# A nanobody against the glycine cleavage H-protein

The target is the H-protein of Caldicellulosiruptor, the lipoyl carrier of the glycine cleavage system.

Target sequence: MLYGERLLFGDMWVEVNGSIASVGITKNLEMELGDIVMFEFFKTSGYIQQGEEFARIESIYKTYTLKSPVSGYIRWVNRELPFDPTLLNLLPEETEIISIDIQQLV

Starting nanobody (VHH): EVQLVESGGGLVQPGGSLTLSCAASGFTSNIYITAWYRQAPGKKRELVAGITNDGILYYMDSVKGRFTISRDNAKNSVYLQMNSLRAEDTAVYYCAALVYVDRFTRYWGQGTLVTVSS

Computed backbone of the complex, before any changes:
Amino acid sequence: MLYGERLLFGDMWVEVNGSIASVGITKNLEMELGDIVMFEFFKTSGYIQQGEEFARIESIYKTYTLKSPVSGYIRWVNRELPFDPTLLNLLPEETEIISIDIQQLV
Amino acid sequence: EVQLVESGGGLVQPGGSLTLSCAASGFTSNIYITAWYRQAPGKKRELVAGITNDGILYYMDSVKGRFTISRDNAKNSVYLQMNSLRAEDTAVYYCAALVYVDRFTRYWGQGTLVTVSS
């Protein structure tokens, strides 16, 4: 369980390990969304700025757009999510969506 | 409104190869993802590989480097090239598509059996 070592940024959790920030959704957001039926990435590589939209979730109740909590270079995206978005319902606080390398000196 | 027809399953020896095909018909311009799943006897259905309409690819760890998913938009077809097959790849393979018409709906084919046996 990584819960006690995390920063909360709005509806998202962020866990920094070295220069890499791992990002997912909180249990509170999962409860608000309900059953998730679609996940789509807008951006999977390159530089991302804090506040930049990178993905869309559609649930039975609403559409929710994910914005990056940090700036940096995208290191990894969870390519399973578009095909199995209910992972976010089952284990929201254990499902990493994106990881971002925040070690930028200039 | 979308129909999926799998083909290409069969009996093959370990180390062999098979190509599975998934032909889609109906409202195929509304397909957002196409993916292959498999279910072995007594096991849960698991995601094997997928491709989104904008080209994002996924492979489960145990098939990465051995299986390749590809798409031919002109034929509305998705393929799974399976190389270096192992006994543990034995399963019924299902094609599935996520489609938007007035809501997102997942459609499934009937499945094609792959048996890897000496």
């Amino acid at each position: 369980m990584l819960y006690g070592e995390r920063l909360l940024f709005g509806d998202m959790w962020v866990e920094v390990n070295g220069s890499i920030a791992s990002v997912g959704i909180t249990k509170n957001l999962e409860m608000e969304l309900g059953d998730i039926v679609m996940f789509e990435f807008f951006k999977t590589s390159g530089y991302i700025q804090q506040g930049e939209e990178f993905a869309r979730i559609e649930s039975i109740y609403k559409t929710y757009t994910l914005k990056s909590p940090v700036s940096g270079y995208i290191r990894w995206v969870n390519r399973e999510l578009p095909f199995d978005p209910t992972l976010l319902n089952l284990l929201p606080e254990e499902t990493e969506i994106i990881s971002i390398d925040i070690q930028q000196l200039v | 409104e979308v129909q999926l027809v799998e083909s290409g399953g069969g009996l093959v020896q370990p180390g062999g190869s098979l190509t599975l095909s998934c032909a889609a018909s109906g409202f195929t311009s509304n397909i957002y993802i196409t993916a292959w799943y498999r279910q072995a006897p007594g096991k849960k259905r698991e995601l094997v590989a997928g491709i989104t309409n904008d080209g994002i690819l996924y492979y489960m760890d145990s098939v990465k480097g051995r299986f390749t998913i590809s798409r031919d938009n002109a034929k509305n077809s998705v393929y799974l090239q399976m190389n270096s097959l192992r006994a543990e790849d034995t399963a019924v393979y299902y094609c599935a598509a996520l489609v938007y018409v007035d809501r997102f709906t997942r459609y499934w084919g009937q499945g094609t059996l792959v048996t890897v046996s000496s």

Numbering runs sequentially along each chain and follows no antibody scheme. The target's site comprises strand residues V37 to F41 and E58, loop residues T44, R79, E80 and D84, and helical residues P82, F83 and P85.

At the start, binder I33, L47, T52 and Y58 surround target F83, whose backbone forms a hydrogen bond with binder Y37. Binder I56 and Y58 meet target R79, while binder L98 and F104 rest on the strands. All structures and outcomes here are predictions, with no experimental measurement behind them. Each mutant is made from, and compared with, the best binder so far, called the incumbent.

## 1. I33V

Binder I33, in CDR1, lies against target F83. Swapping in valine is predicted to make the nanobody a stronger binder, and this mutant becomes the incumbent. V33 keeps the contact and also touches target P82. Valine is branched and nonpolar like isoleucine but one carbon smaller, which may let the helix settle closer.

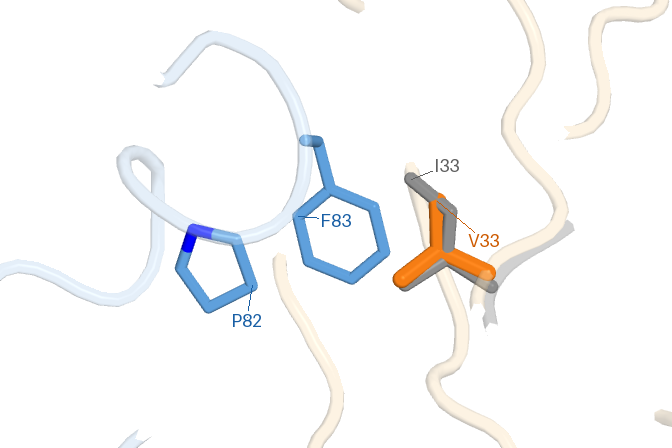
I33V beside target P82 and F83, with the old side chain gray, the new one orange and target residues blue. These views use one predicted model apiece and draw its polar contacts as dashes; the text counts only contacts that most of the models share.

## 2. V33I+L57I+Y58F

Binder V33 touches target P82 and F83. In CDR2, L57 grazes target R79, and Y58 lies across target R79, E80 and F83. Versus the incumbent, the mutant is predicted to bind far worse. No reliable pose emerges. Restored bulk at 33 and the missing hydroxyl at 58 are plausible causes, but the replacements cannot be separated.

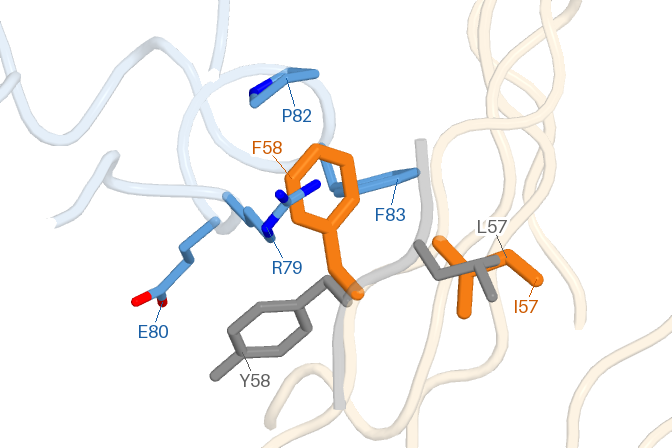
Y58F and L57I, laid onto the incumbent's pose, with target R79, E80, P82 and F83.

## 3. I51Y

Binder I51, in CDR2, has only a glancing contact with target F83. Against the incumbent, I51Y is predicted to leave binding about unchanged, and isoleucine stays. The tyrosine is just as peripheral, which suggests that this position has room for a ring but little direct part in recognition.

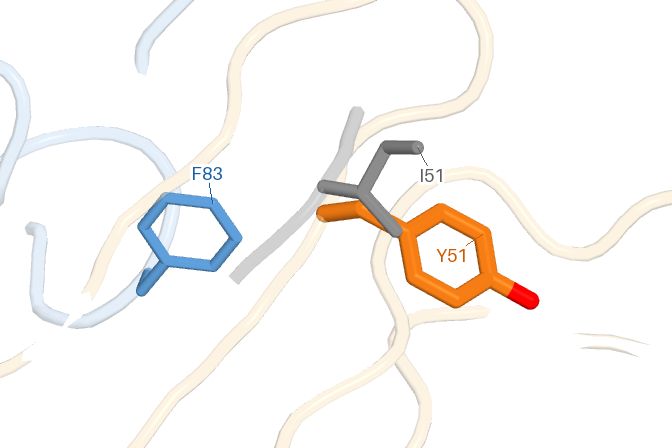
I51Y with target F83.

## 4. A35M+T52M

Binder A35, in CDR1, just brushes target F83, while T52, in CDR2, rests against it. The A35M+T52M mutant is expected to lose much of its affinity and is set aside. It finds no dependable binding arrangement. Two long methionines in place of compact side chains probably crowd the space that the target's ring needs.

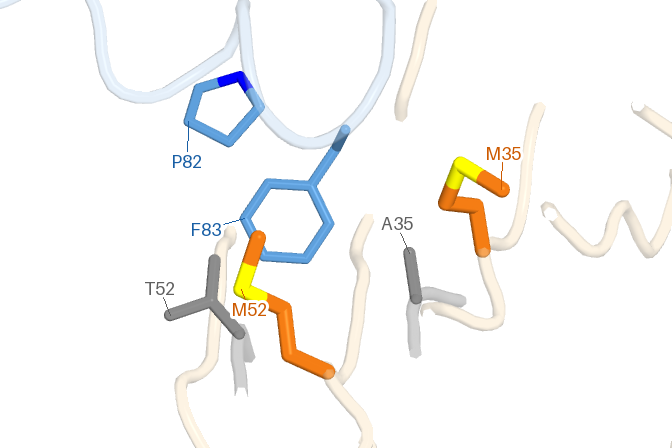
T52M and A35M with target P82 and F83.

## 5. Y58L+R106E

Binder Y58 covers target R79, E80 and F83, and in the incumbent R106 of CDR3 hydrogen-bonds to the backbone of target F83. The model says that this pair greatly weakens the interface, so the incumbent stands. The resulting pose is uncertain. Leucine lacks tyrosine's flat face, and glutamate cannot donate a hydrogen bond as arginine does, so either could be responsible.

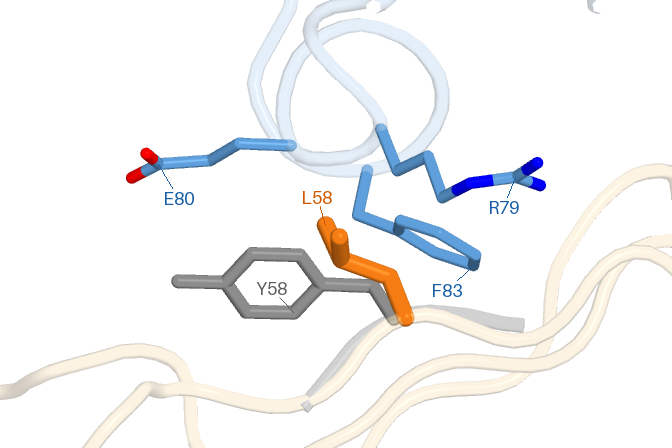
Y58L, laid onto the incumbent's pose, with target R79, E80 and F83.

## 6. T52V

Binder T52, lying against target F83, exchanges its hydroxyl for a methyl group. Per the model, binding moves sharply downward, and threonine stays. V52 still touches target F83, so the contacts do not explain the loss. Since the two side chains are so alike in shape, the hydroxyl may matter, perhaps by supporting the conformation of CDR2.

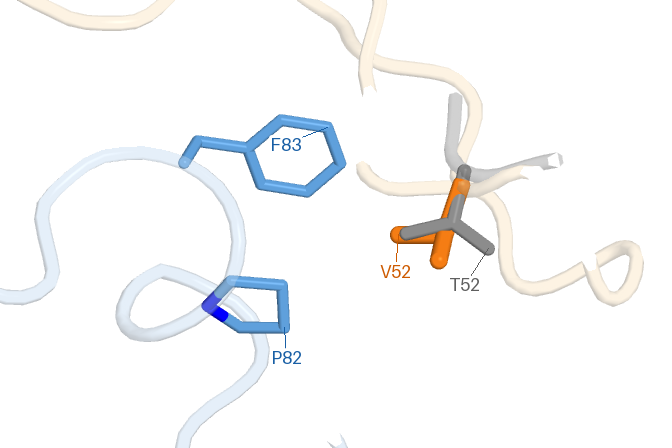
T52V with target P82 and F83.

## 7. T34M+Y58G

Binder T34, in CDR1, is at the fringe of target F83, whereas Y58 spans target R79, E80 and F83. Swapping in T34M+Y58G is predicted to leave a far weaker binder, and neither replacement is kept. The mutant cannot be placed with confidence. Glycine removes the whole aromatic side chain, the likelier cause, although the methionine may contribute.

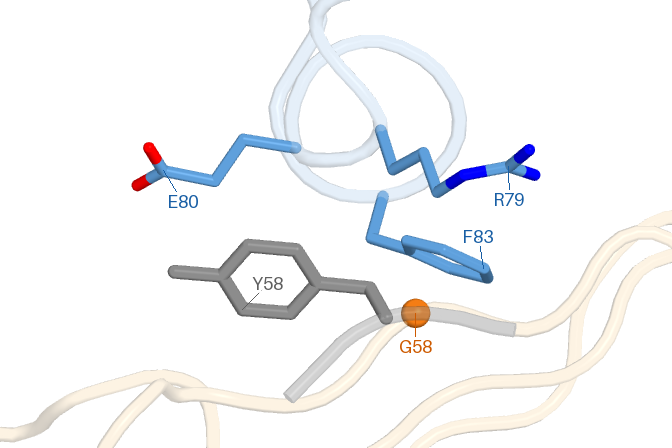
Y58G with target R79, E80 and F83.

## 8. I56E+Y58Q

Binder I56 and Y58, both in CDR2, share target R79, and the tyrosine extends to target E80 and F83. Versus the incumbent, the modelled mutant binds far worse and is dropped. It adopts a different pose, with Q58 against target Y61 and E56 lacking a lasting partner. Glutamate might seem a natural match for arginine, but this patch appears to prefer nonpolar and aromatic packing.

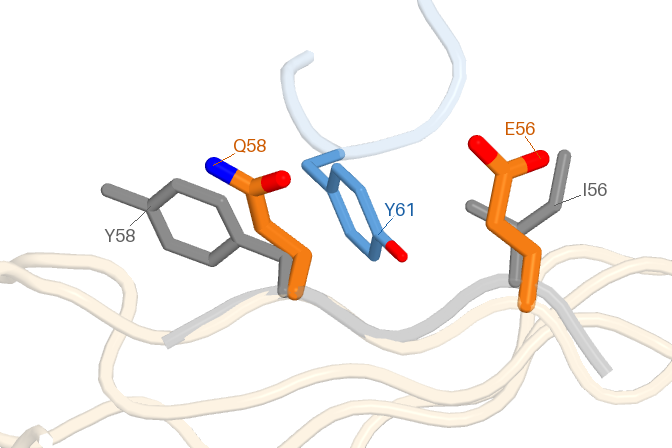
Y58Q and I56E with target Y61, the old binder laid onto the new pose.

## 9. T34M+A35V+Y58R

Binder T34 and A35 only skim target F83, while Y58 lies on target R79, E80 and F83. Against the incumbent, this combination is predicted to give a much poorer binder, and it is discarded. No convincing pose is found. Arginine at 58 could be repelled by target R79, and the larger CDR1 residues could add crowding.

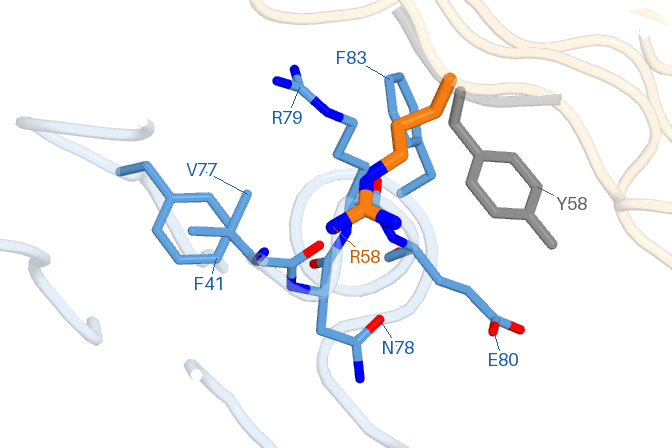
Y58R, laid onto the incumbent's pose, with target F41, V77, N78, R79, E80 and F83.

## 10. I51F+R106Y

Binder I51 scarcely reaches target F83, and R106 bonds to that residue's backbone. The I51F+R106Y mutant is expected to gain affinity, and it becomes the incumbent. F51 remains marginal, and Y106 preserves the backbone hydrogen bond. Elsewhere, binder framework residue Y37 now touches target D84 and hydrogen-bonds to it. The benefit may therefore come from a small adjustment in seating, which cannot be assigned to either replacement alone.

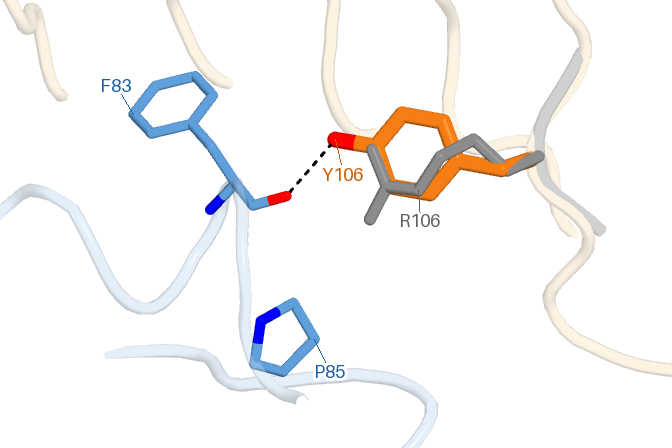
R106Y with target F83 and P85.

## 11. I56M+Y106I

Binder I56 now touches target F41 and R79, and Y106 holds the backbone of target F83. The model says that the pair weakens the interface severely, and the incumbent remains. M56 keeps the same partners, but I106 makes no stable contact, and binder Y37 loses target D84. Isoleucine's side chain cannot form hydrogen bonds, making position 106 the more likely source of the loss.

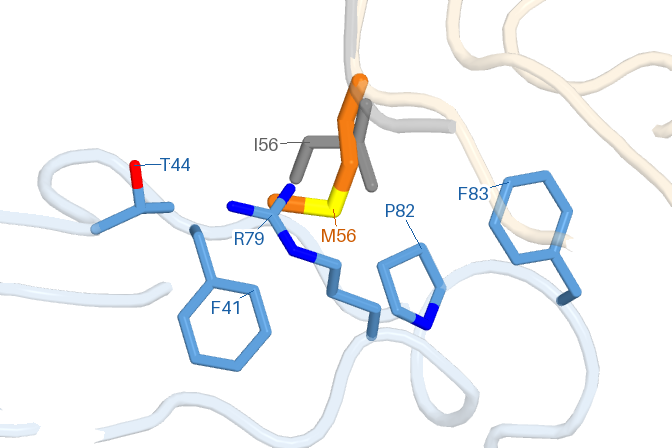
I56M with target F41, T44, R79, P82 and F83.

## 12. A35Y

Binder A35 offers only a methyl group at the edge of target F83. Per the model, binding after A35Y falls far below that of the incumbent, so alanine stays. The complex has no well-defined pose. This single replacement supports the idea that position 35 has little spare room, in keeping with the mutants that carry methionine or valine there.

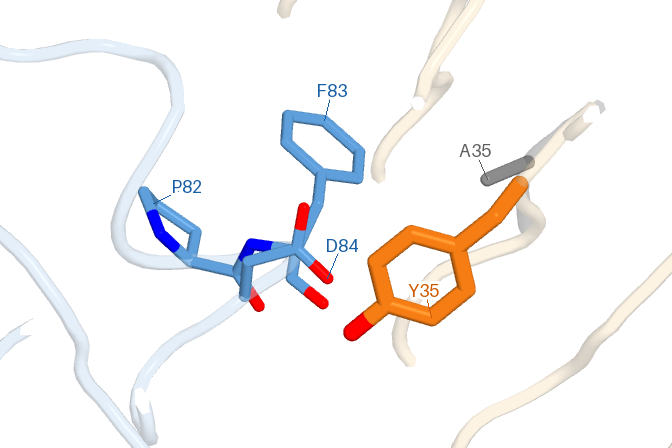
A35Y, laid onto the incumbent's pose, with target P82, F83 and D84.

## 13. Y58H

Binder Y58 presents its ring to target R79, E80 and F83. Swapping in histidine is predicted to leave a much weaker binder, and tyrosine is retained. H58 reaches the same residues, but binder Y37 no longer engages target D84. A smaller, more polar ring apparently cannot seat the binder as tyrosine does, so aromaticity alone seems insufficient.

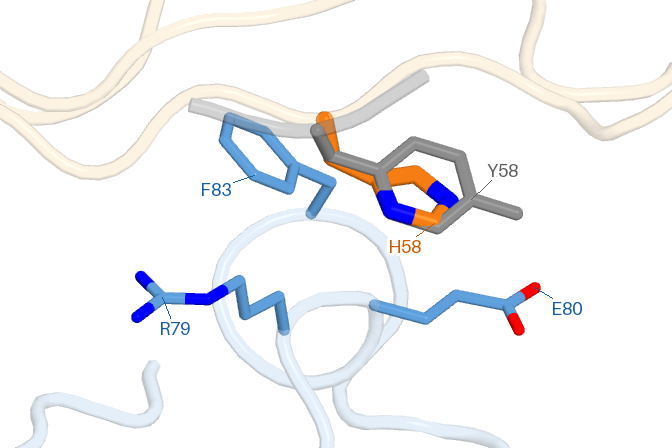
Y58H with target R79, E80 and F83.

## 14. V33I

Binder V33, which touches target F83 in the present incumbent, reverts to the starting residue. Versus the incumbent, V33I is computed to bind far worse, and valine stays. I33 touches target P82 as well as F83, yet binder Y37 parts from target D84. The extra carbon may prop the surfaces apart, consistent with the first mutant. Reaching another residue need not mean a better fit.

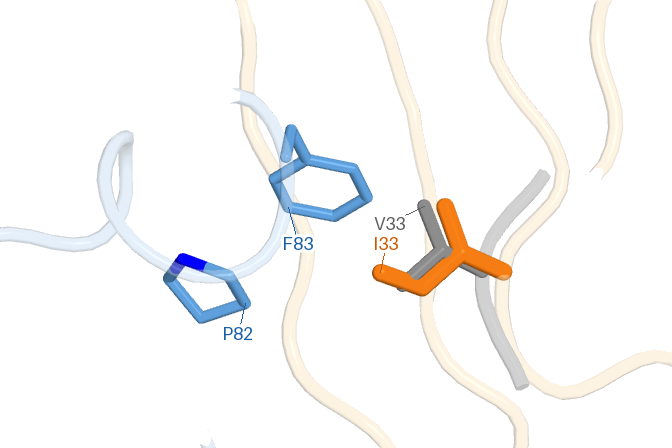
V33I with target P82 and F83.

## 15. Y32F+Y106E

Binder Y32, in CDR1, has no persistent target contact, while Y106 bonds to the backbone of target F83. Against the incumbent, the pair is predicted to give a far poorer binder and is not kept. F32 meets target M38 and E40, but E106 is disengaged and binder Y37 loses target D84. The missing backbone bond, perhaps with repulsion from the acidic target, probably outweighs the new packing.

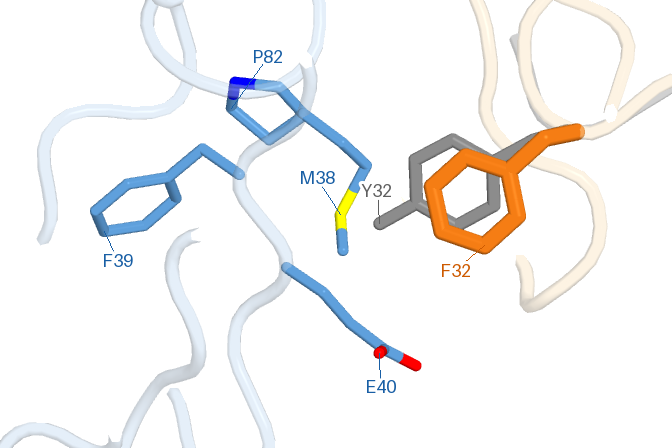
Y32F with target M38, F39, E40 and P82.

## 16. Y32K+F51L

Binder Y32 lacks a regular partner, and F51 only grazes target F83. The Y32K+F51L mutant is expected to lose a great deal of affinity, leaving the incumbent in place. The pose shifts, with K32 forming a salt bridge to target E94 and L51 out of steady contact. Binder Y37 loses target D84, and binder I56 loses target R79. The new charge pair may draw the nanobody away from a better seat.

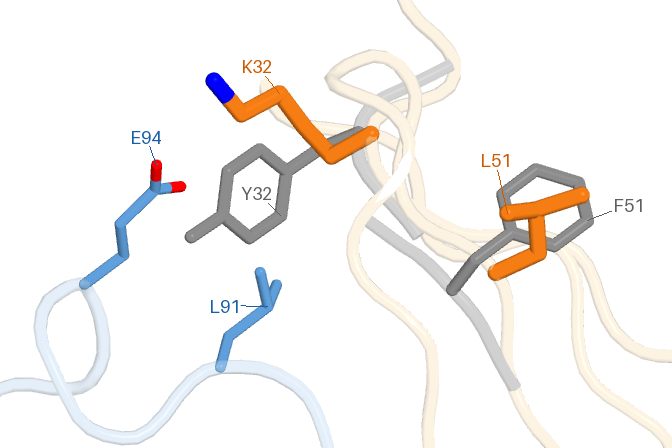
Y32K and F51L with target L91 and E94, the old binder laid onto the new pose.

## 17. N30L+F104W+Y106R

Binder N30, in CDR1, makes no lasting contact. In CDR3, F104 covers target V37, M38 and E58, and Y106 bonds to the backbone of target F83. The model says that this combination strengthens the interface, and it becomes the incumbent.

W104 keeps the packing and adds a hydrogen bond to target E58, R106 maintains the backbone bond, and L30 stays disengaged. Binder I56 trades target F41 for F83, while binder Y37 stops packing against target D84 but still bonds to it. Tryptophan's broad ring and NH donor suit a nonpolar patch edged by a carboxylate, a plausible reason for the gain, though no mutant isolates it.

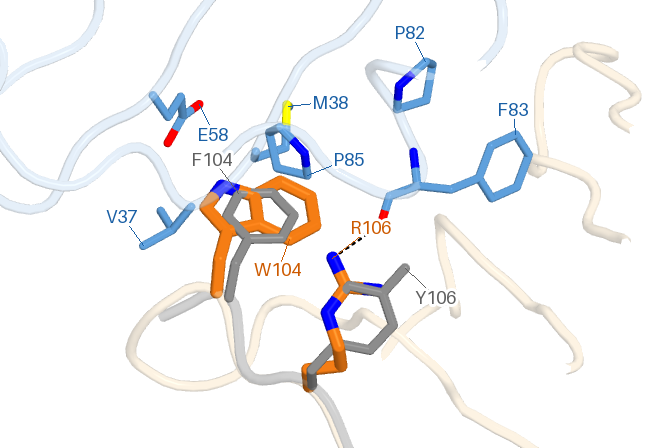
F104W and Y106R with target V37, M38, E58, P82, F83 and P85.

## 18. D54S+Y58F+W104F

Binder D54, in CDR2, sits near the like charge of target E40. Binder Y58 spans target R79, E80 and F83, and W104 covers target V37 and M38 while bonding to target E58. Per the model, binding moves steeply downward, and the incumbent holds. No trustworthy pose remains. Any relief of repulsion at 54 seems unable to offset removing the tyrosine hydroxyl and the indole, although the individual effects are unknown.

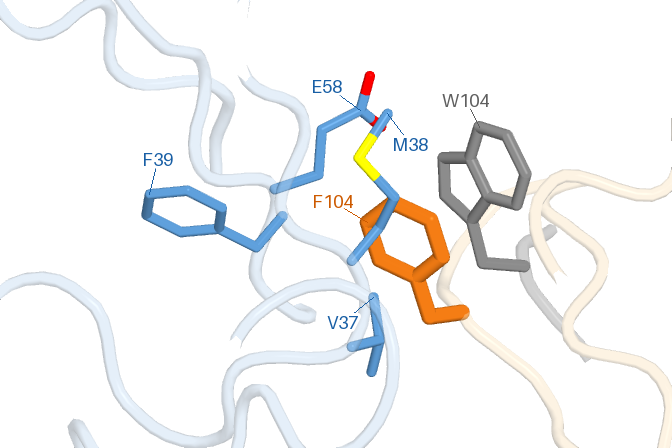
W104F, laid onto the incumbent's pose, with target V37, M38, F39 and E58.

## What the target wants from a binder

The best design overall: EVQLVESGGGLVQPGGSLTLSCAASGFTSLIYVTAWYRQAPGKKRELVAGFTNDGILYYMDSVKGRFTISRDNAKNSVYLQMNSLRAEDTAVYYCAALVYVDRWTRYWGQGTLVTVSS

It carries N30L+I33V+I51F+F104W, with position 106 back at arginine. It is predicted to bind far better than the starting nanobody, and its modelled interface is of moderate confidence.

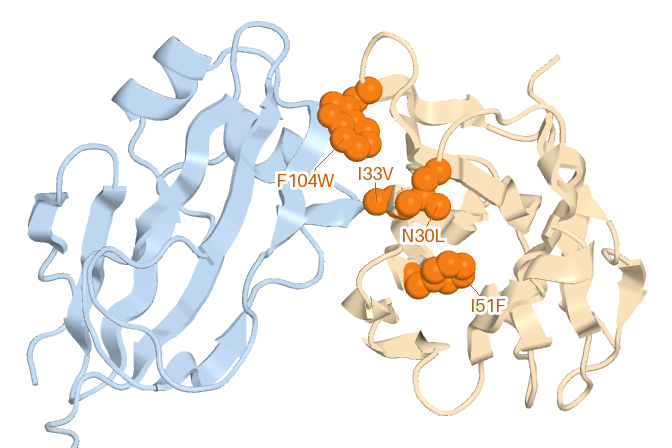
The final complex, with the target pale blue, the binder pale orange and side chains that differ from the start as orange spheres.

The predictions favor a close enclosure of target F83 by binder V33, L47, T52, I56 and Y58. Small differences count here: valine is preferred to isoleucine at 33, threonine to valine at 52, and alanine to a bulky residue at neighboring 35. Binder Y58 also covers target R79 and E80, and every mutant that replaces it fares far worse, although only histidine is tested alone.

Around this core, the predictions favor hydrogen bond donors. Binder Y37 engages target D84 and the F83 backbone, and arginine or tyrosine at binder position 106 also holds that backbone. On the strands, binder Y32 and L98 cover target M38, while tryptophan at binder position 104 combines packing with a bond to target E58. Binder position 51 is peripheral and accepts aromatic rings.

The predictions disfavor added bulk at binder positions 33 and 35, side chains at 106 that cannot donate a hydrogen bond, and new contacts gained at the expense of the arrangement around target R79, F83 and D84.